A phenylalanine at the end of a helix sits among leucines, valines and a proline on the surface of large ribosomal subunit protein uL23 from the Microgenomates group. This patch is the target site for a 66-residue helical minibinder.

Target sequence: MKLQPVLTEKSLGEAKRGNYTFWVEPSLTKHQIKRLIDDVFGVKVTKVRTLNLKKMVRKTLTGRKRVLPARKKAIVTLSEKDKIDLFEEKKTK

Starting binder: MNLSDAMEVMSRGAIESGSPEQARYVRLMGRSAIRNHAKTASPAEVERLMRKEERMFRETMAAINQ

In silico complex, binder last:
Amino acid sequence: MKLQPVLTEKSLGEAKRGNYTFWVEPSLTKHQIKRLIDDVFGVKVTKVRTLNLKKMVRKTLTGRKRVLPARKKAIVTLSEKDKIDLFEEKKTK
Amino acid sequence: MNLSDAMEVMSRGAIESGSPEQARYVRLMGRSAIRNHAKTASPAEVERLMRKEERMFRETMAAINQ
């Protein structure tokens, strides 16, 4: 099972509004994503949006092919009292 | 599943990917989750989870670097 926070300037800004963005396993449904985040972080997810990104093939600066597999991005909205501190504005590690 | 199980599953995913970056994300997510659980969990439980996270990170990195 894959779960990875999306840490871009845009996603960090969305986190201030309670919208947290993750890359998730493409096979996960919205209900499964909700349960996953609820269980992992001990928070209450009120809404889940998903975006399915198709497989991409890109060339690197050296000309080698890089395959980006199909991915699913999940944007989860937490209740106002819950937050995930990974998305605070600082250099996260 | 519970937090401990989720950390194990995510760590296995990082090993399979062979990505130190993914392992670091798994560590960051696990520590964040433990901090949030600390709001309602006993200090002893929090300490156990932190030790488990540290062990899993070391093992994950060791497996990736082999």
């Amino acid at each position: 099972m894959k779960l990875q926070p999306v840490l871009t300037e845009k996603s960090l800004g969305e986190a201030k509004r309670g919208n947290y963005t993750f890359w998730v396993e493409p096979s996960l449904t919205k209900h499964q994503i909700k349960r996953l985040i609820d269980d992992v972080f001990g928070v209450k997810v009120t809404k889940v949006r998903t975006l399915n990104l198709k497989k991409m093939v890109r060339k690197t600066l050296t000309g080698r092919k890089r395959v980006l597999p199909a991915r699913k991005k999940a944007i989860v909205t937490l209740s106002e009292k819950d937050k995930i501190d990974l998305f605070e504005e600082k250099k996260t590690k | 599943m519970n937090l401990s199980d989720a950390m194990e599953v995510m760590s296995r995913g990082a090993i399979e990917s062979g990505s130190p970056e993914q392992a670091r994300y798994v560590r960051l997510m696990g520590r964040s989750a433990i901090r949030n659980h600390a709001k309602t969990a006993s200090p002893a439980e929090v300490e156990r989870l932190m030790r488990k996270e540290e062990r899993m990170f070391r093992e994950t990195m060791a497996a990736i670097n082999q």

All structures and binding effects here are computed, not measured.

The phenylalanine is target F41. The binder's second helix lies against it and reaches from target Q4 and P5 to D85 and L86, while the first helix meets the target's N-terminus. Each variant is made from the parent sequence, meaning the best design so far, and compared with it. Substitutions always refer to the binder.

## Variant 1: M1R and R35N

Binder M1 rests on target M1 and makes a backbone hydrogen bond to target D39, while binder R35 forms a salt bridge with target D85. After M1R and R35N, the predicted interface is plausibly less stable. No reliable binding arrangement emerges. Neutral asparagine cannot preserve the salt bridge, and arginine adds charge at a nonpolar contact, so either could be responsible.

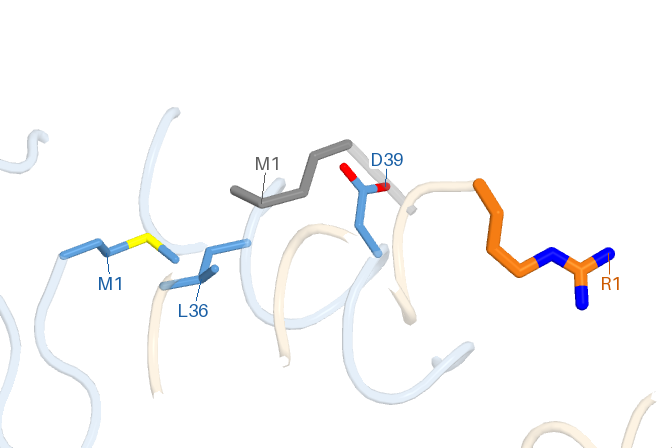
M1R overlaid on the parent's pose, with the old side chain gray, the new one orange and target M1, L36 and D39 blue. Here and below, any dashes link polar atoms that lie close in one sampled model; a bond that most other predictions lack is treated as absent in the text.

## Variant 2: A33E

Binder A33, in the second helix, sits against target V40 and F41. Here A33E sharply lowers predicted binding. The binder can no longer be placed with confidence, probably because a longer, charged side chain is hard to bury where a methyl group meets hydrophobic residues.

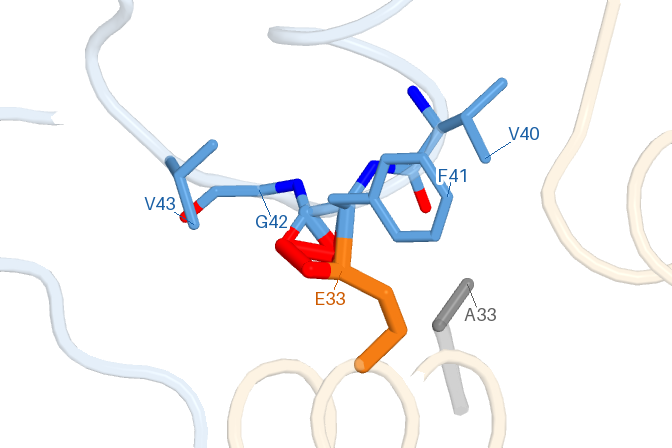
A33E beside target V40, F41, G42 and V43.

## Variant 3: D5E and H37K

Binder D5, in the first helix, has no lasting target contact, and binder H37 hydrogen-bonds to the backbone of target V40. Together, D5E and H37K improve modelled binding, and both enter the parent sequence. Neither new side chain holds a steady contact, although binder Q22 gains a hydrogen bond to the backbone of target L3. The contacts do not reveal which substitution helps.

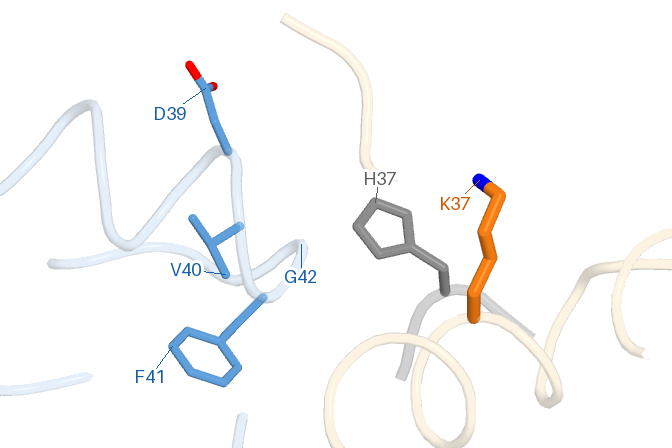
H37K near target D39, V40, F41 and G42.

## Variant 4: Q22Y, L28M, M29V and R35I

Along the binder's second helix, Q22 bonds to the target L3 backbone, L28 grazes target L86, M29 nestles among target L3, P5, F41 and L86, and R35 pairs with target D85. Adding Q22Y, L28M, M29V and R35I is expected to make binding much weaker. The complex has no dependable geometry. Short, branched valine may underfill methionine's space, and isoleucine cannot form a salt bridge, but the individual effects are inseparable.

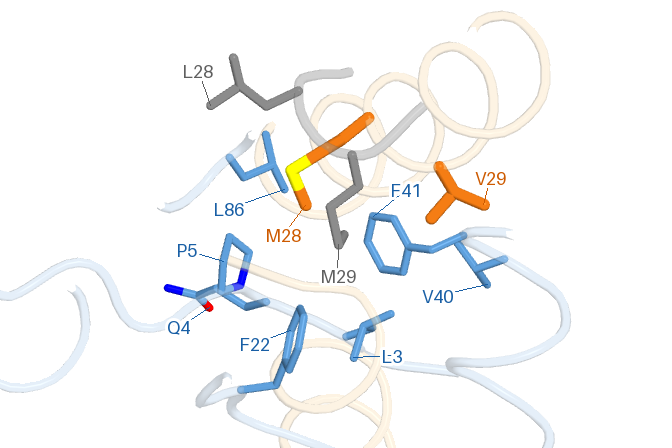
M29V and L28M overlaid on the parent's pose, with target L3, P5, F41 and L86.

## Variant 5: Q22I and A33L

Binder Q22 hydrogen-bonds to the target L3 backbone, and binder A33 touches target F41. With Q22I and A33L, the modelled interface is plausibly far less stable, and the binder's placement is uncertain. Since both glutamate and leucine at position 33 accompany large losses, limited space is a reasonable inference, though Q22I may contribute.

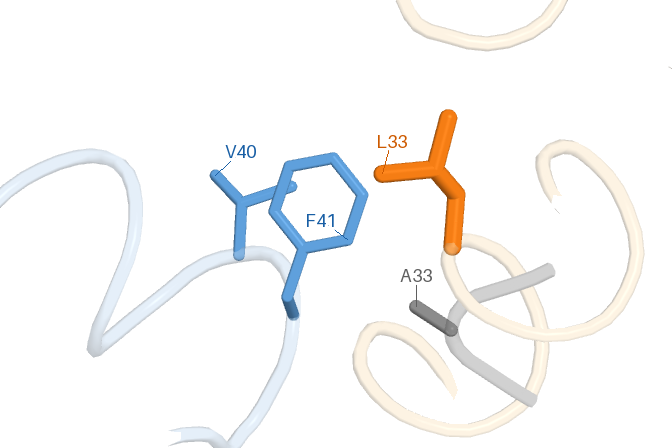
A33L beside target V40 and F41.

## Variant 6: R35P

Binder R35 reaches from the second helix to the carboxylate of target D85. Here R35P greatly lowers computed binding, leaving no well-defined complex. Proline removes the positive charge and lacks the amide hydrogen that a helix relies on, so it may also distort the neighboring binding surface.

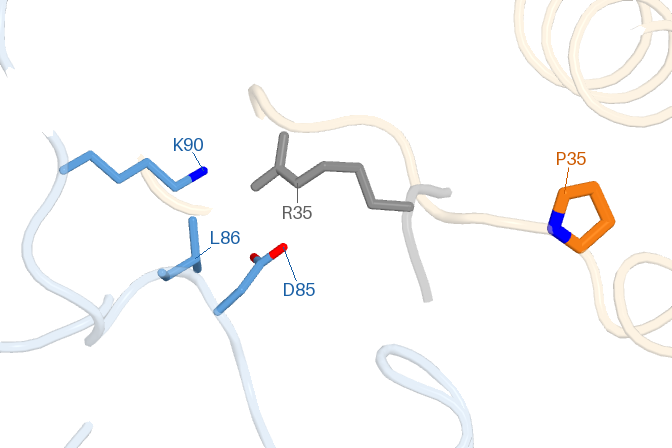
R35P overlaid on the parent's pose, with target D85, L86 and K90.

## Variant 7: M10V and Q22D

Binder M10, in the first helix, lies against target L3 and V40, while binder Q22 bonds to the target L3 backbone. M10V with Q22D weakens predicted binding. Binder V10 keeps target L3 but loses V40, binder D22 hydrogen-bonds to target Q4, and binder A6 meets target D39. Valine's shorter reach may loosen the hydrophobic packing, although the new charge at position 22 could also matter.

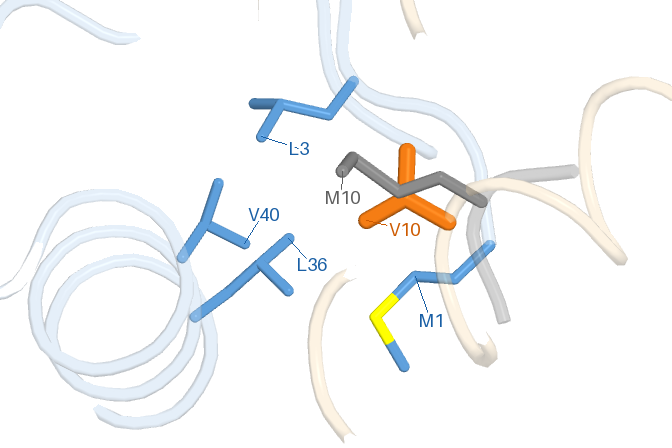
M10V among target M1, L3, L36 and V40.

## Variant 8: G13M and S32H

Binder G13 only brushes target M1, whereas binder S32 hydrogen-bonds to target D85 and touches L86. Adding G13M and S32H is predicted to make binding far weaker. No convincing bound arrangement remains. Both substitutions put bulk where the parent sequence has little, so crowding at either position is possible.

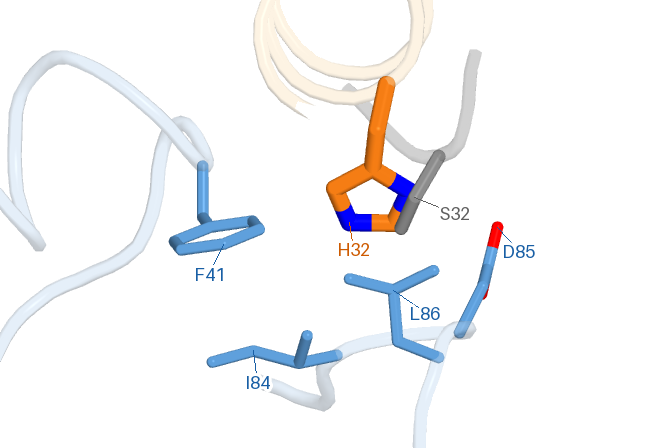
S32H near target F41, I84, D85 and L86.

## Variant 9: Q22R and S32K

Binder Q22 engages the target L3 backbone, and binder S32 contacts target D85 and L86. After Q22R and S32K, the computed interface is plausibly much less stable.

The binder shifts, with its R22 against target L7, its K32 in a salt bridge with target D85, and its V9 and M10 reaching target Q4 and P5. However, binder R35 loses target D85, binder Y25 leaves target Q4, and binder M29 leaves target L3. The new salt bridge seems merely to replace an existing one, at a position that may be too tight for lysine.

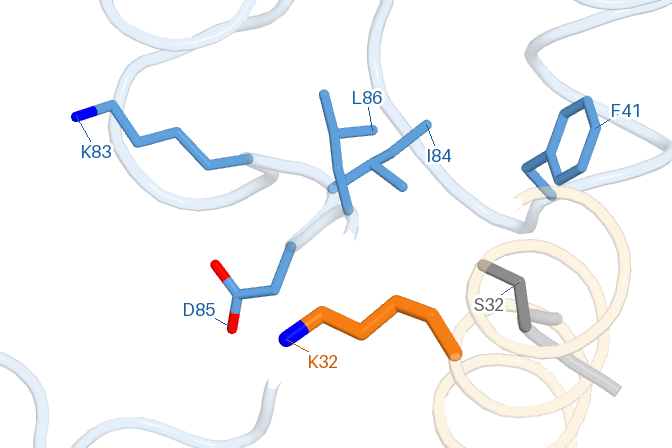
S32K with target F41, K83, I84, D85 and L86.

## Variant 10: Q22S

Q22S shortens the binder side chain that bonds to the target L3 backbone. Here the substitution keeps predicted binding about steady, and it is not carried forward. Serine just skims target L7 as the binder shifts. Binder M1 gains target L3 and L36, binder V9 trades target M1 for K2, and binder Y25 and M29 lose target Q4 and L3, respectively. These changes may roughly cancel.

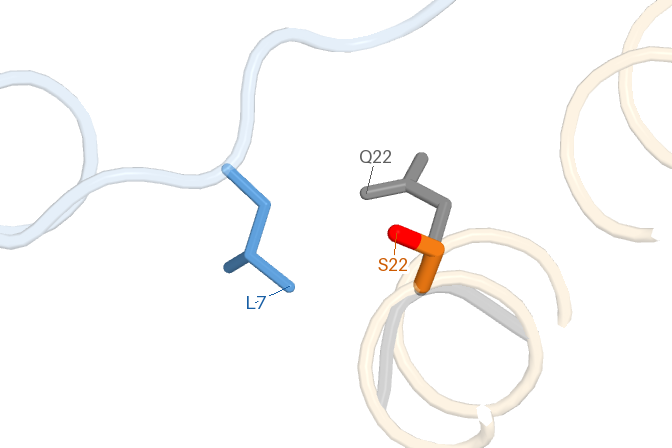
Q22S near target L7, with the old binder overlaid on the new pose.

## Variant 11: M1K and Q22F

Binder M1 touches target D39 and makes a backbone hydrogen bond to it, while binder Q22 bonds to the target L3 backbone. M1K with Q22F greatly weakens modelled binding. Binder K1 finds no stable partner, and the new phenylalanine leans on target K2. As in variant 1, a positive side chain may release the binder's N-terminus, but neither variant isolates that effect.

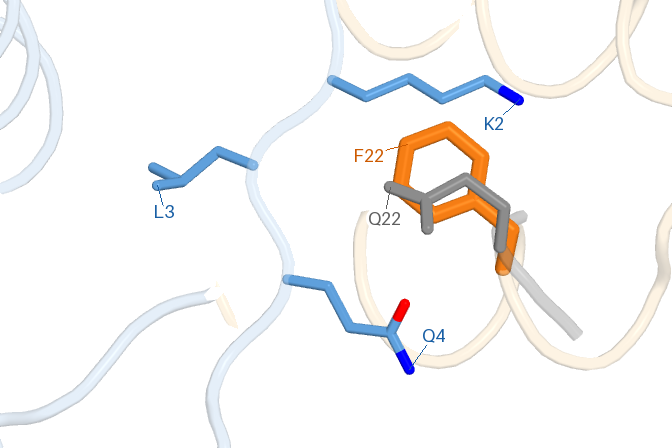
Q22F beside target K2, L3 and Q4.

## Variant 12: L28R

Binder L28 makes only glancing contact with target L86. Adding L28R is expected to make binding much weaker. Arginine's contact is just as marginal, while binder A33 gains target V40 and binder Q22 loses its bond to target L3. These small changes do not explain so large a loss.

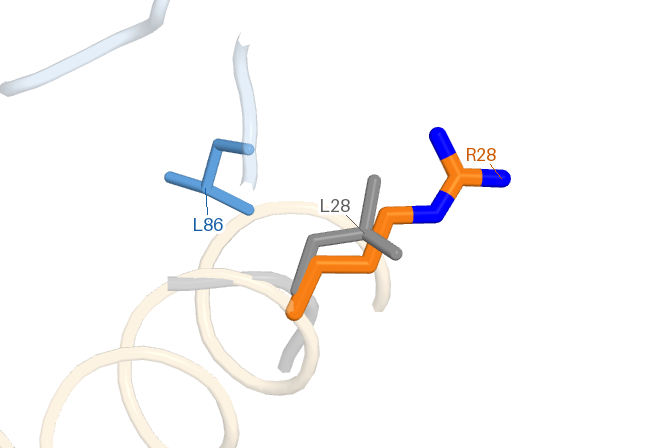
L28R next to target L86.

## Variant 13: A6Y, Q22Y, Y25W and N36L

Binder A6 touches target V40, binder Y25 covers target Q4 and P5, and binder Q22 and N36 bond to the target backbone at L3 and F41. After A6Y, Q22Y, Y25W and N36L, the predicted interface is plausibly less stable.

Binder Y6 meets target L3 and V40, Y22 meets target Q4, W25 meets target P5 and L7, and L36 meets target F41. Binder M29 and A33 also gain target F22 and V40, respectively. The added packing may not repay the loss of asparagine's hydrogen bond, though no single substitution can be blamed.

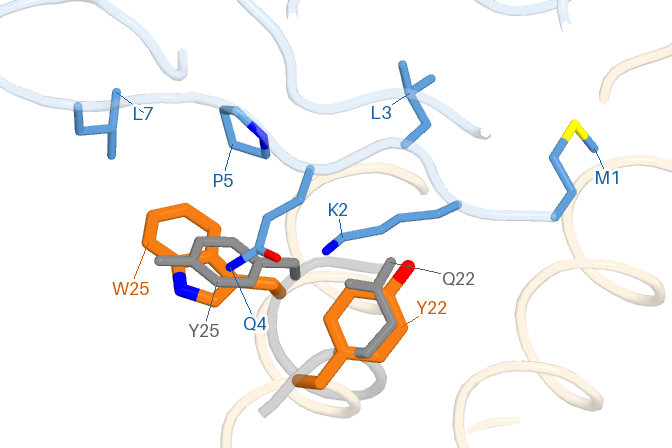
Y25W and Q22Y along target L3, Q4, P5 and L7.

## Variant 14: L3M

Binder L3, early in the first helix, lies at the fringe of target V40. Here L3M keeps computed binding roughly steady, and the parent sequence is retained. Methionine only grazes target D39 and V40, probably too lightly to matter. Binder Q22 loses its bond to target L3, suggesting that this bond is dispensable.

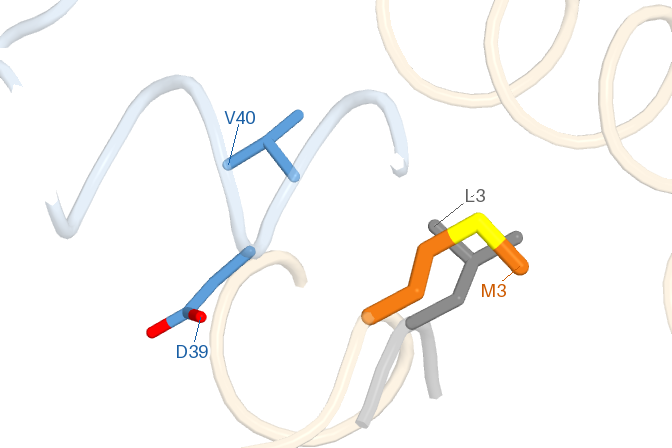
L3M near target D39 and V40.

## Variant 15: Q22M

Binder Q22 offers a polar amide to the target L3 backbone, and Q22M swaps in a nonpolar side chain of similar length. The substitution improves predicted binding and joins the parent sequence.

Methionine settles against target L7 as the binder shifts. Binder M1 gains target L3 and L36, and binder V9 moves from target M1 to L3, while binder Y25 and M29 release target Q4 and L3. Serine produces similar rearrangements without a gain, so fuller contact with target L7 may make the difference.

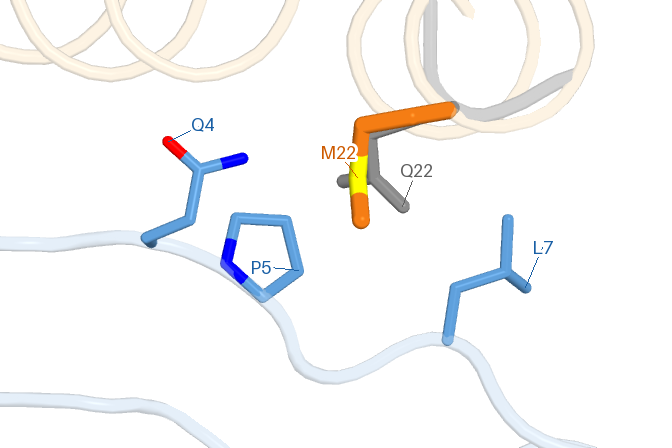
Q22M with target Q4, P5 and L7, the old binder overlaid on the new pose.

## Variant 16: E54D

Binder E54 sits in the third helix, without any persistent target contact. Adding E54D is expected to leave binding little different, and the parent sequence stands. Aspartate also makes no steady contact, and it preserves the charge, which probably explains the tolerance. Binder K37 loses a hydrogen bond that it makes to the target D39 backbone in the current parent, at no evident cost.

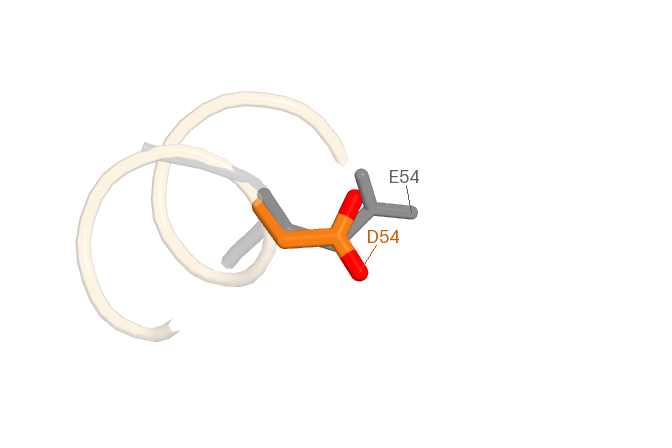
E54D, with no target residue close enough to be drawn.

## Variant 17: M22Q, K37H, M50R and E54D

Binder M22 rests on target L7 and binder K37 bonds to the target D39 backbone, while M50 and E54, in the binder's third helix, lack steady target contacts. After M22Q, K37H, M50R and E54D, the modelled interface is plausibly more stable, and all four are carried forward.

The restored binder Q22 now hydrogen-bonds to target Q4 and the P5 backbone. Binder H37 bonds to the target backbone at D39 and V40 and touches G42, whereas binder R50 and D54 stay unengaged. Glutamine and histidine may find better partners in the shifted pose than they had originally, although an indirect contribution from the third helix cannot be excluded.

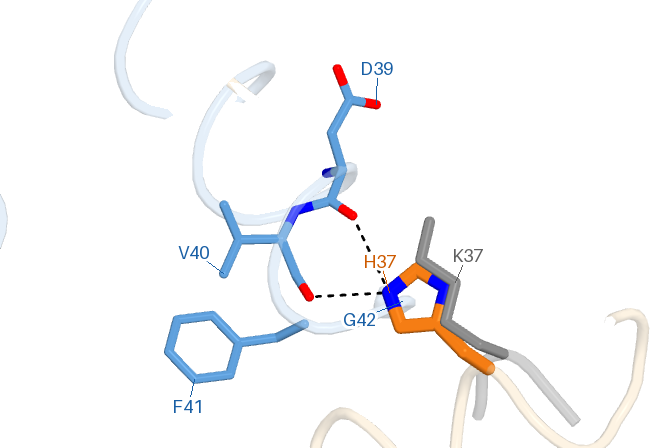
K37H beside target D39, V40, F41 and G42.

## Variant 18: Y25V, M29F, S32R and N36I

Binder Y25 now spans target P5, L7, L12 and L86, and binder M29 sits among target P5, F22, F41 and I84. Binder S32 and N36 bond to the target backbone at D85 and F41. Here Y25V, M29F, S32R and N36I sharply lower predicted binding. No trustworthy placement is found. Lost aromatic surface, crowding at positions 29 and 32, and a missing hydrogen bond at 36 are all possible causes.

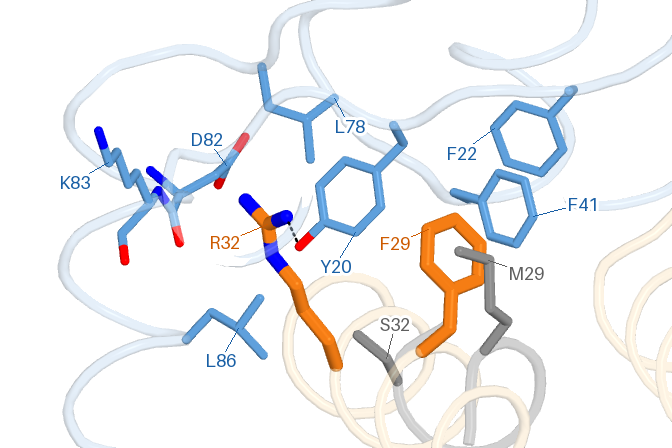
M29F and S32R among target Y20, F22, F41, K83 and L86.

## The resulting design

Variant 17 is the best overall, with a confidently modelled interface and far better predicted binding than the start.

Final binder: MNLSEAMEVMSRGAIESGSPEQARYVRLMGRSAIRNHAKTASPAEVERLRRKEDRMFRETMAAINQ

Because positions 22 and 37 revert, its net substitutions are D5E, M50R and E54D. None steadily contacts the target, so direct contacts do not explain their benefit. They may influence how the binder's helices settle.

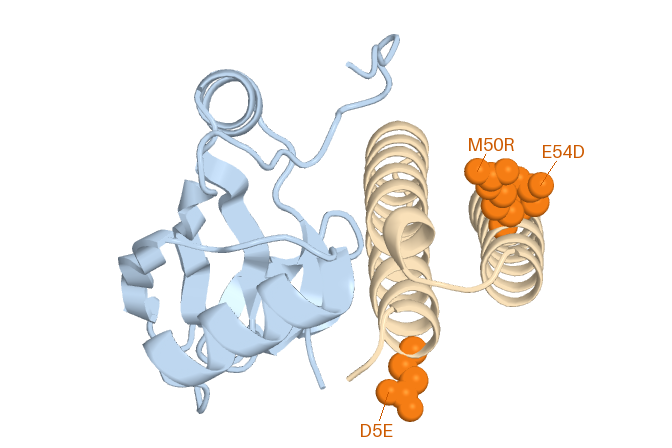
The final complex, with the target pale blue, the binder pale orange and side chains that differ from the start as orange spheres.

## What this target wants

The predictions favor a hydrophobic center, with flexible methionines at binder positions 10 and 29 against target P5 and F41, and aromatic Y25 over target P5, L7, L12 and L86. Binder M1, A6, V9 and V26 extend this surface. Small side chains are favored at binder A33, facing target F41, and S32, facing target I84 and D85.

Around that center, they favor hydrogen bonds to the target backbone from binder Q22, N36 and H37. Positions 22 and 37 depend on context, since methionine and lysine, respectively, also appear there in improved variants.

The predictions argue against bulk at binder positions 32 and 33, arginine at 28 and proline at 35. Every replacement of binder R35 accompanies a loss, although its salt bridge is not among the final contacts. More tentatively, because the evidence comes from combined substitutions, they disfavor a positive side chain at position 1, valine at 10, 25 or 29, and a nonpolar residue at 36.